The starting design is a 94-residue helical minibinder that lies against a largely hydrophobic face of a winged helix DNA-binding domain-containing protein from unclassified Candidatus Micrarchaeota.

Target sequence: MPASLPDIVSDSKALNSKVFSLPRLLILSSLDELPERESAQYRELKGALGLGDGVLFANLKALLQMGYIQEGEAKVEERNMTVYSIAKEGKEELKRLREWFLKWINLGGENEGHK

Starting binder sequence: SERRELRRQIARQLRKLYRKTKDPEQREVIKEAIKAARYAIKNDLKAGRKILAFLRSDDDEARELAANLPNVYLVMNSSARERLRAYRAALRKQ

Backbone model:
Amino acid sequence: MPASLPDIVSDSKALNSKVFSLPRLLILSSLDELPERESAQYRELKGALGLGDGVLFANLKALLQMGYIQEGEAKVEERNMTVYSIAKEGKEELKRLREWFLKWINLGGENEGHK
Amino acid sequence: SERRELRRQIARQLRKLYRKTKDPEQREVIKEAIKAARYAIKNDLKAGRKILAFLRSDDDEARELAANLPNVYLVMNSSARERLRAYRAALRKQ
Repeated sequence: MPASLPDIVSDSKALNSKVFSLPRLLILSSLDELPERESAQYRELKGALGLGDGVLFANLKALLQMGYIQEGEAKVEERNMTVYSIAKEGKEELKRLREWFLKWINLGGENEGHK
Repeated sequence: SERRELRRQIARQLRKLYRKTKDPEQREVIKEAIKAARYAIKNDLKAGRKILAFLRSDDDEARELAANLPNVYLVMNSSARERLRAYRAALRKQ
């Protein structure tokens, strides 16, 4: 049976809506695109995402508290730099969101043109 | 055009929802969504119509969900070119 509006809304209850802000979605998506062993420095995230320090820092803290990203240190030119990577739980949340999004974008199963 | 009218109607519905919303985080999501809707669904009438249908639903949960959809769409379905534009704009401020 094709997906319906009530089904799509009901399925969305498995998602964590606190992730749906643009900064949080951008941070998670960017970290998820990194190779599995790689992390991003704060400055790299800031430059890549174009977020101000206050916005970036507050949302990194929120994602850390939710358990979706990890904070660590990496040595860069003999200095310890804070780095971030996506956690398993964050990857799983993005997977759920992407799977839900595909259902939503295909809602109704209609022709590819206009209604 | 139909695209311009659709964007106007989505923005109107999001502003109505913003005025009724008390949760600070959700208010911020709606403000972002107003901006995202103008940018992300510019060339996607199908997605825009679905967002608008959710925004007009009598179901409070559907309307709440719809406020998140422009942000999700922007990240999940924006072209690389649109993401690059946003990135380059941010670099000019540094």

Binder helix 4 supplies most of the interface, meeting target Phe20, Leu22, Leu25, Trp100, Phe101 and their neighbours. Helix 3 covers target Trp104, helix 2 runs past target Ser21 and Arg24, and helix 5 reaches target Ala48. All structures and outcomes here are computed predictions, and none has been checked by experiment. Each mutant is compared with the baseline, meaning the best design up to that point.

## V29Q/A47K

This pair underperforms the starting design in silico. Binder Gln29 keeps the contact valine had with target Ser21 and adds a hydrogen bond to the backbone of target Ser17. Binder Lys47 rests against target Trp104 and Ile105, which alanine only grazes. However, binder Phe54 loses target Ile8, so the new contacts may come at the expense of hydrophobic packing elsewhere.

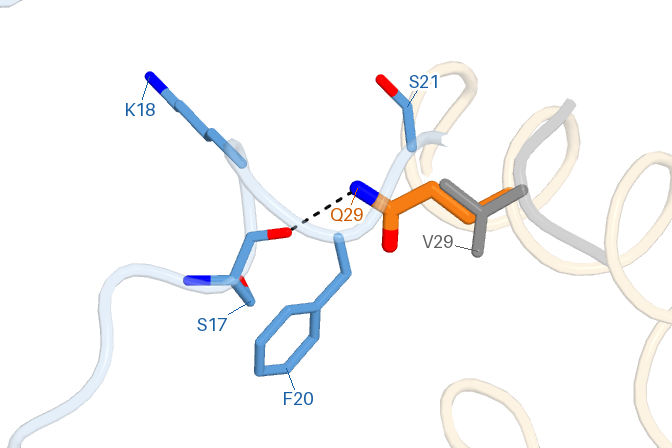
V29Q with target Ser17, Lys18, Phe20 and Ser21, showing the old side chain in gray, the new one in orange and target residues in blue. Only one of the repeated predictions is pictured each time, with dashes for its possible hydrogen bonds; a bond that most other predictions lack is treated as absent in the text.

## E61F/N71W

E61F/N71W gives a large predicted loss. In the baseline, binder Glu61 forms a salt bridge with target Lys13, while binder Asn71 hydrogen-bonds to the backbone of target Phe20 and touches Leu22. The mutant cannot be placed reliably, so its contacts are unknown. Trading polar partners for bulky rings is a plausible cause, though neither substitution can be blamed individually.

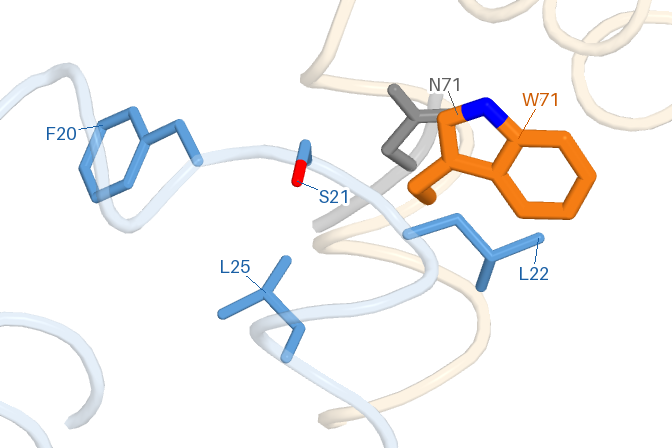
N71W with target Phe20, Ser21, Leu22 and Leu25.

## A47K

On its own, A47K comes out far behind in the prediction. The lysine contacts target Ile105, where alanine brushes both Trp104 and Ile105, and binder Glu61 picks up target Val9. These small changes do not explain the drop. Since V29Q/A47K loses less, Gln29 appears to soften the effect in that setting.

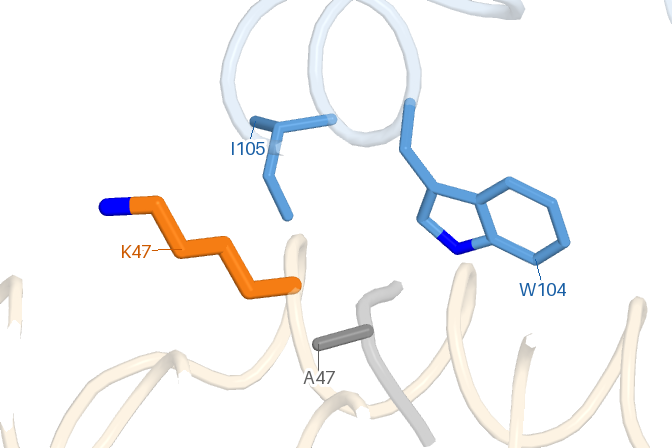
A47K beside target Trp104 and Ile105.

## N77Q

N77Q leaves predicted affinity essentially unchanged. Binder Asn77, on helix 4, leans against target Phe101, whereas the longer glutamine hardly meets it. That contact probably contributes little, and the starting design remains the baseline.

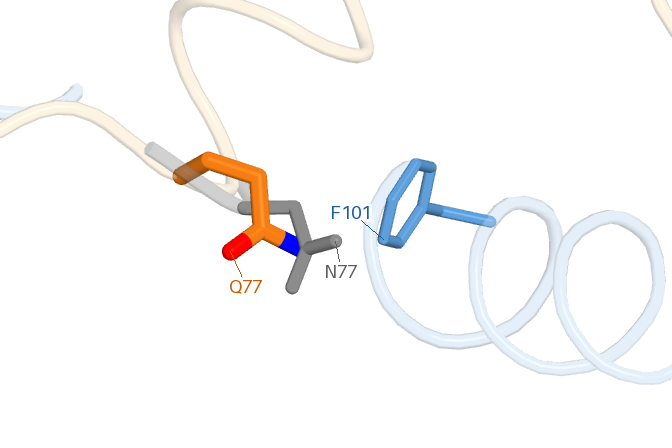
N77Q beside target Phe101.

## L65V/R83A

L65V/R83A is predicted to improve binding and becomes the baseline. On binder helix 4, the smaller Val65 retains target Val9 and Trp100 but lets go of Ser12. On helix 5, Arg83 has no consistent partner, and its alanine replacement just reaches target Leu26. Valine may be enough for the nonpolar patch, and removing a long charged side chain near a leucine may help, but the effects cannot be separated.

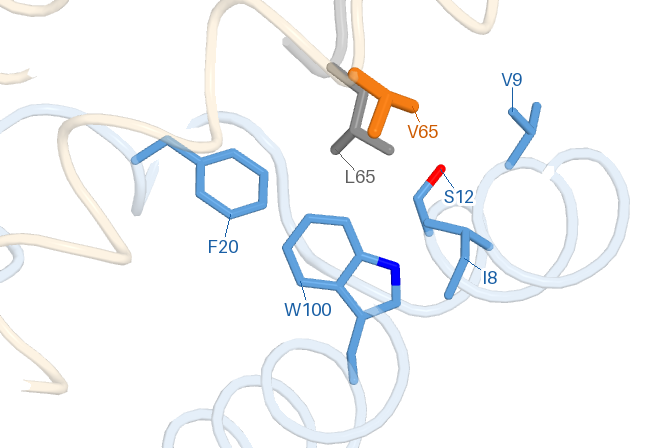
L65V with target Ile8, Val9, Ser12, Phe20 and Trp100.

## E25L/F54W

Predicted affinity increases with E25L/F54W, and both substitutions are carried forward. Binder position 25 exchanges a salt bridge to target Arg24 for packing against Lys18 and Arg24, whose long side chains offer nonpolar surface. Binder Trp54 meets the same target residues as phenylalanine (Leu5, Ile8, Trp104 and Leu107), and its larger ring may cover them more fully.

Helix 5 also adjusts: binder Arg81 gains contact with target Ser29 and a salt bridge to Glu33, while binder Leu84 and Tyr87 lose target Leu49 and Leu22, respectively. The gain belongs to the pair as a whole.

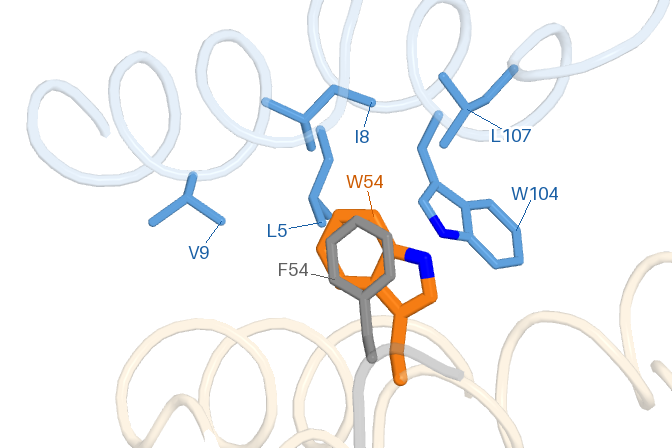
F54W with target Leu5, Ile8, Val9, Trp104 and Leu107.

## L84Y/Y87L

This swap comes out behind in the prediction. In the baseline, binder Leu84 nestles among target Ser30, Leu34, Ala40, Glu44, Leu45 and Ala48, and binder Tyr87 meets target Glu44, Gly47 and Ala48. In the mutant the pose shifts, leaving Tyr84 against target Leu22 and Leu87 without a lasting partner. Binder Arg81 also loses its packing with target Ser29 and Glu33. Tyrosine may be too large for the leucine's site.

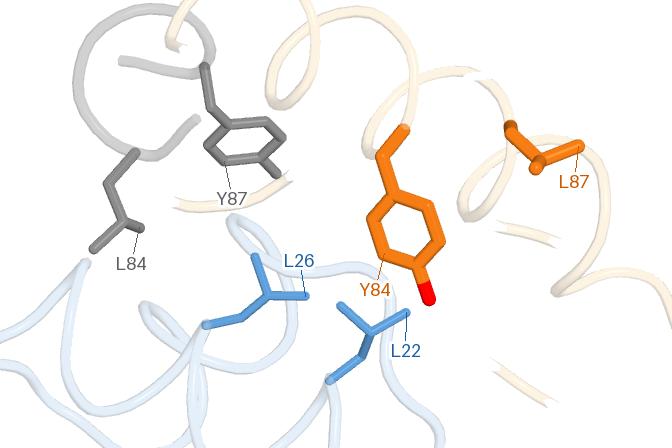
L84Y/Y87L with target Leu22 and Leu26, the old binder superimposed on the new pose.

## V72R/Y73F

Predicted affinity decreases sharply with V72R/Y73F. Binder Val72 normally sits among target Phe20, Leu97 and Phe101, with binder Tyr73 against target Phe101 and Ile105. No dependable bound arrangement emerges for the mutant. Forcing a long, charged arginine into a hydrophobic site is the likelier problem, although loss of the tyrosine hydroxyl is not tested separately.

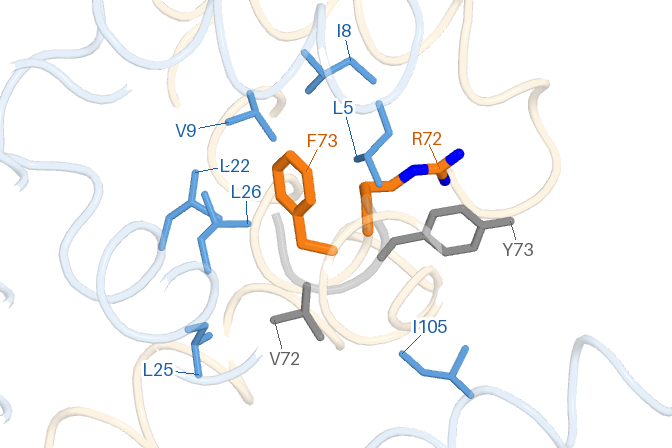
V72R/Y73F with target Leu5, Ile8, Val9, Leu22, Leu25, Leu26 and Ile105.

## N68D/L84Y

N68D/L84Y is predicted to impair binding. Binder Asp68 touches target Phe20, as asparagine does, but binder Tyr84 again leaves the leucine's site, this time for target Leu22 and Leu26. The pose shifts, and binder Leu25, Val29 and Leu74 lose target Arg24, Phe20 and Leu22, respectively, while binder Arg85 gains a hydrogen bond to target Ser30. Both Tyr84 mutants move the binder, which supports a size problem without isolating it.

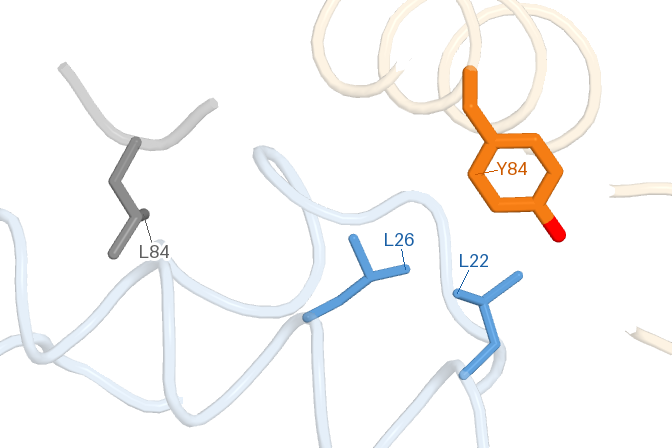
L84Y with target Leu22 and Leu26, the old binder overlaid on the new pose.

## N71S/L74M

This mutant underperforms badly in silico. Both new side chains still touch target Leu22, but binder Ser71 lacks asparagine's hydrogen bond to the target Phe20 backbone. On helix 2, binder Leu25 loses target Arg24 and binder Val29 loses target Phe20 and Ser21, although binder Glu32 gains target Pro23. Serine may be too short to hold the target loop in place, and methionine could also contribute.

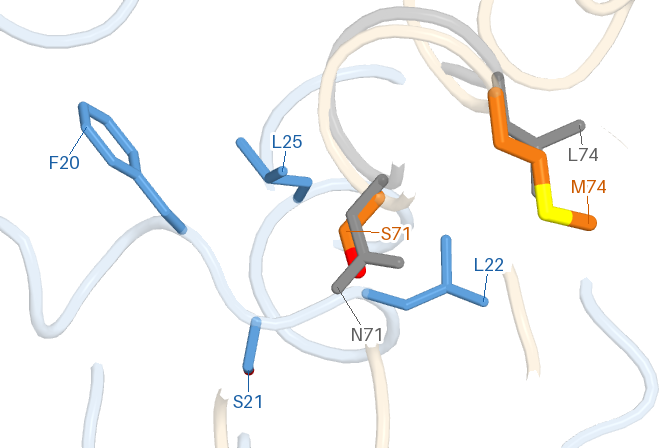
N71S/L74M with target Phe20, Ser21, Leu22 and Leu25.

## P70A

P70A outperforms the baseline in silico and is kept. Neither proline nor alanine makes sustained contact with the target, so the effect looks indirect. Nearby, binder Leu69 gains target Phe101 and binder Val72 gains target Leu25. Binder Arg81 no longer sits near the like-charged target Arg98, while binder Ala47 and Leu84 lose target Trp104 and Leu45, respectively.

Proline cannot donate a backbone hydrogen bond and tends to bend helices. Alanine probably lets helix 4 present its hydrophobic face more evenly.

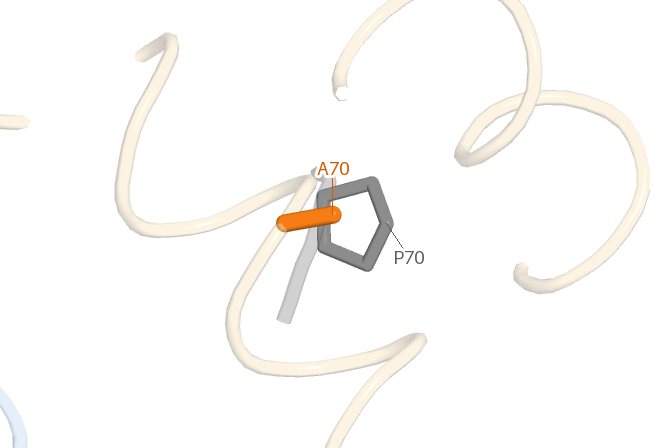
P70A, with no target residue near enough to be drawn.

## A47D/Y73R

A47D/Y73R brings a large predicted loss. Binder Asp47 now presses against target Trp104, while binder Arg73 keeps target Phe101 but gives up Ile105. Binder Leu25, Leu69 and Asn71 lose packing with target Arg24, Phe101 and Leu22, respectively. Both substitutions put charge against nonpolar surface, a likely cost that a new salt bridge from binder Arg85 to target Glu33 does not offset.

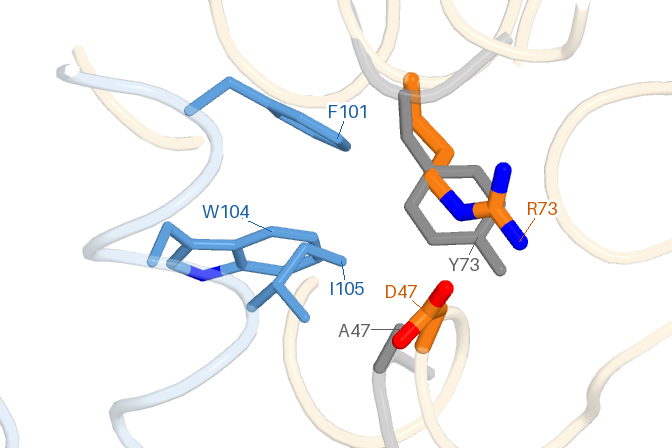
A47D/Y73R with target Phe101, Trp104 and Ile105.

## L69M/V75E

L69M/V75E falls far behind in the prediction. Binder Met69 preserves the contacts with target Trp100, Phe101 and Trp104. Binder Glu75 keeps target Leu25 and loses Leu26, gaining a hydrogen bond to target Ser29 and a salt bridge to Arg98. Meanwhile, binder Val72 loses target Leu25, binder Tyr73 loses target Ile105, and binder Leu25 loses target Arg24. Stripping water from a carboxylate beside leucines may cost more than the new polar bonds return.

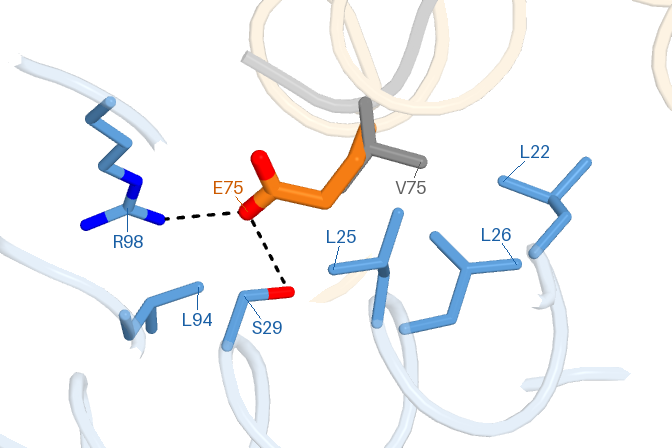
V75E with target Leu22, Leu25, Leu26, Ser29, Leu94 and Arg98.

## I51Y

I51Y is predicted to impair binding severely. Binder Ile51 lies against target Trp104, but the larger tyrosine only skims it. The surroundings rearrange, with binder Ala47 and Tyr73 reaching that tryptophan, Tyr73 leaving target Ile105, and binder Val65 touching target Ser12. As a lone substitution, this is good evidence that the site suits isoleucine's compact shape better than a phenol ring.

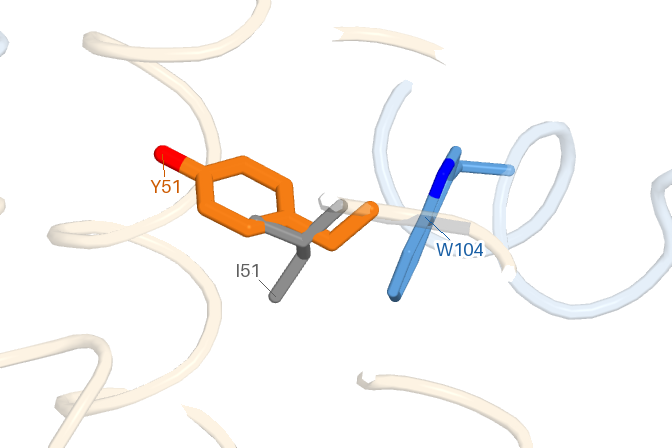
I51Y beside target Trp104.

## L25D/E82H

L25D/E82H comes out level in the prediction, so the baseline stays. Binder Asp25 replaces packing against target Lys18 and Arg24 with salt bridges to them. Binder His82 hydrogen-bonds to target Glu33, where the original glutamate has no regular partner, and binder Arg85 forms a salt bridge with the same residue. Competition from water may explain why these bonds bring no net benefit.

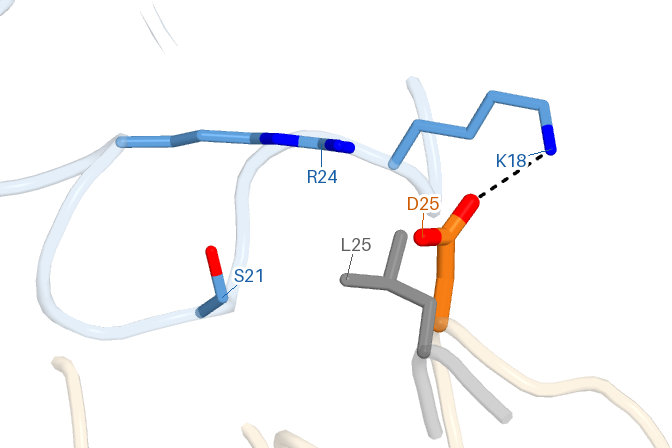
L25D with target Lys18, Ser21 and Arg24.

## A47K/K50Q

This pair makes no appreciable difference in silico and is not retained. In the baseline, binder Lys50 hydrogen-bonds to the backbone of target Trp104, Ile105 and Leu107. In the mutant, binder Lys47 takes over those bonds, while Gln50 bonds only to target Trp104.

The exposed carbonyls at the end of a helix suit a lysine, apparently from either position. A47K may have fared poorly earlier because Lys50 already occupied the site, though the baseline has also changed since then.

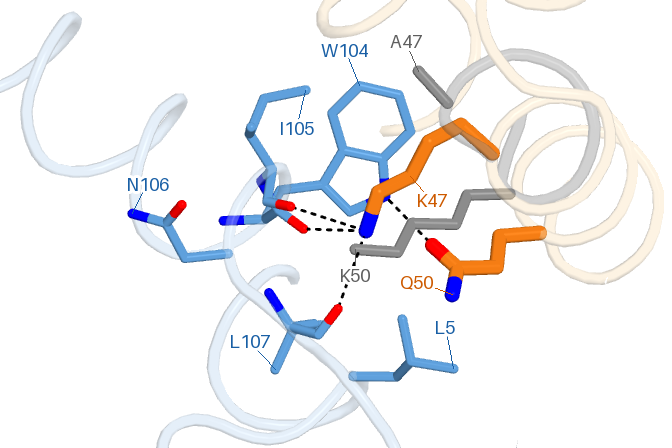
A47K/K50Q with target Leu5, Trp104, Ile105, Asn106 and Leu107.

## L25F/N77S

Predicted affinity holds steady with L25F/N77S, leaving the baseline in place. Binder Phe25 keeps target Lys18 and Arg24 and adds Ser21. At binder position 77, asparagine and serine alike make only glancing contact with target Phe101. Both positions appear tolerant.

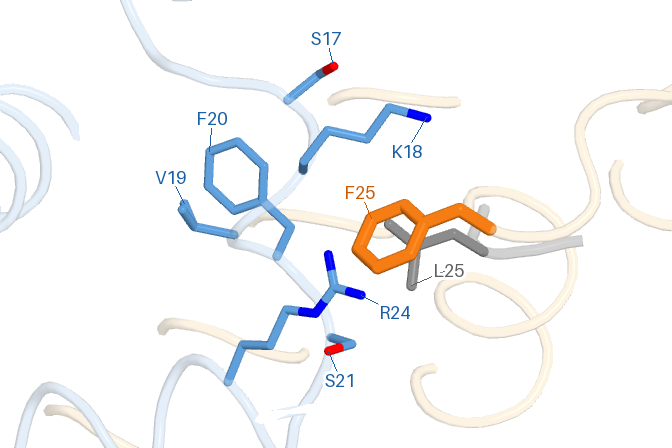
L25F with target Ser17, Lys18, Val19, Phe20, Ser21 and Arg24.

## L25F/Y87Q

L25F/Y87Q roughly matches the baseline in silico and is not adopted. Binder Phe25 again adds target Ser21. Binder Gln87 gives up tyrosine's contacts with target Leu22, Pro23 and Leu51 and only brushes Glu44, Gly47 and Ala48. Binder Val65 and Arg88 gain target Val9 and Leu34, respectively. Either the tyrosine matters little or these additions compensate for it.

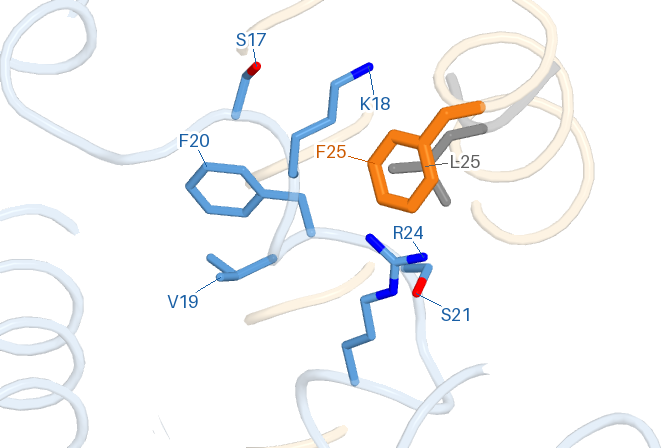
L25F beside target Ser17 through Ser21 and Arg24.

## What the target wants

The best design is the one established by P70A, carrying E25L/F54W/L65V/P70A/R83A. It comes out far ahead of the start in the prediction, and its interface is modelled with confidence.

Final binder sequence: SERRELRRQIARQLRKLYRKTKDPLQREVIKEAIKAARYAIKNDLKAGRKILAWLRSDDDEAREVAANLANVYLVMNSSAREALRAYRAALRKQ

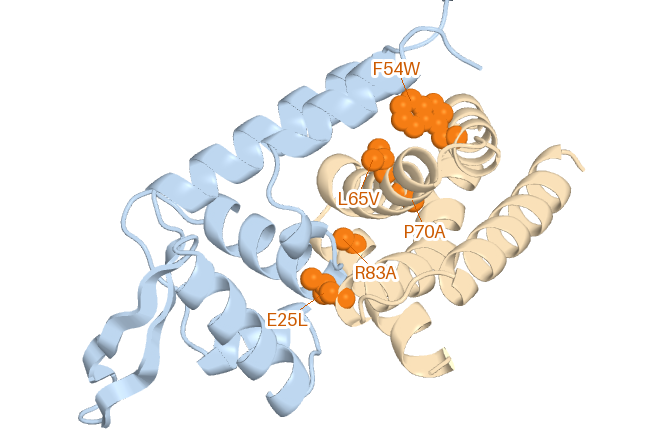
The final complex, with the target in pale blue, the binder in pale orange and side chains that differ from the start as orange spheres.

The predictions favor a binder helix 4 with alanine rather than proline at 70 and a hydrophobic face. Binder Leu69, Val72, Tyr73 and Val75 cover the target patch around Phe20, Leu25, Leu26, Trp100 and Phe101, and valine suffices at binder position 65. On helix 3, they favor the compact Ile51 against target Trp104 and a large aromatic at 54, although tryptophan's gain is seen only together with E25L.

The favored polar contacts go to the target backbone: binder Asn71 to target Phe20, and a lysine at binder position 50 (or at 47, with glutamine at 50) to the helix end around target Trp104. There is more freedom at the edges, where binder position 25 accepts leucine, phenylalanine or aspartate, and 77 accepts asparagine, glutamine or serine.

The predictions disfavor tyrosine at binder position 51 and lysines at both 47 and 50. From paired substitutions, and so with less certainty, they also argue against charge at 72, 73 or 75, aspartate at 47, replacing Asn71, and tyrosine at 84. Extra salt bridges offer no predicted advantage when they come at the expense of the central hydrophobic packing.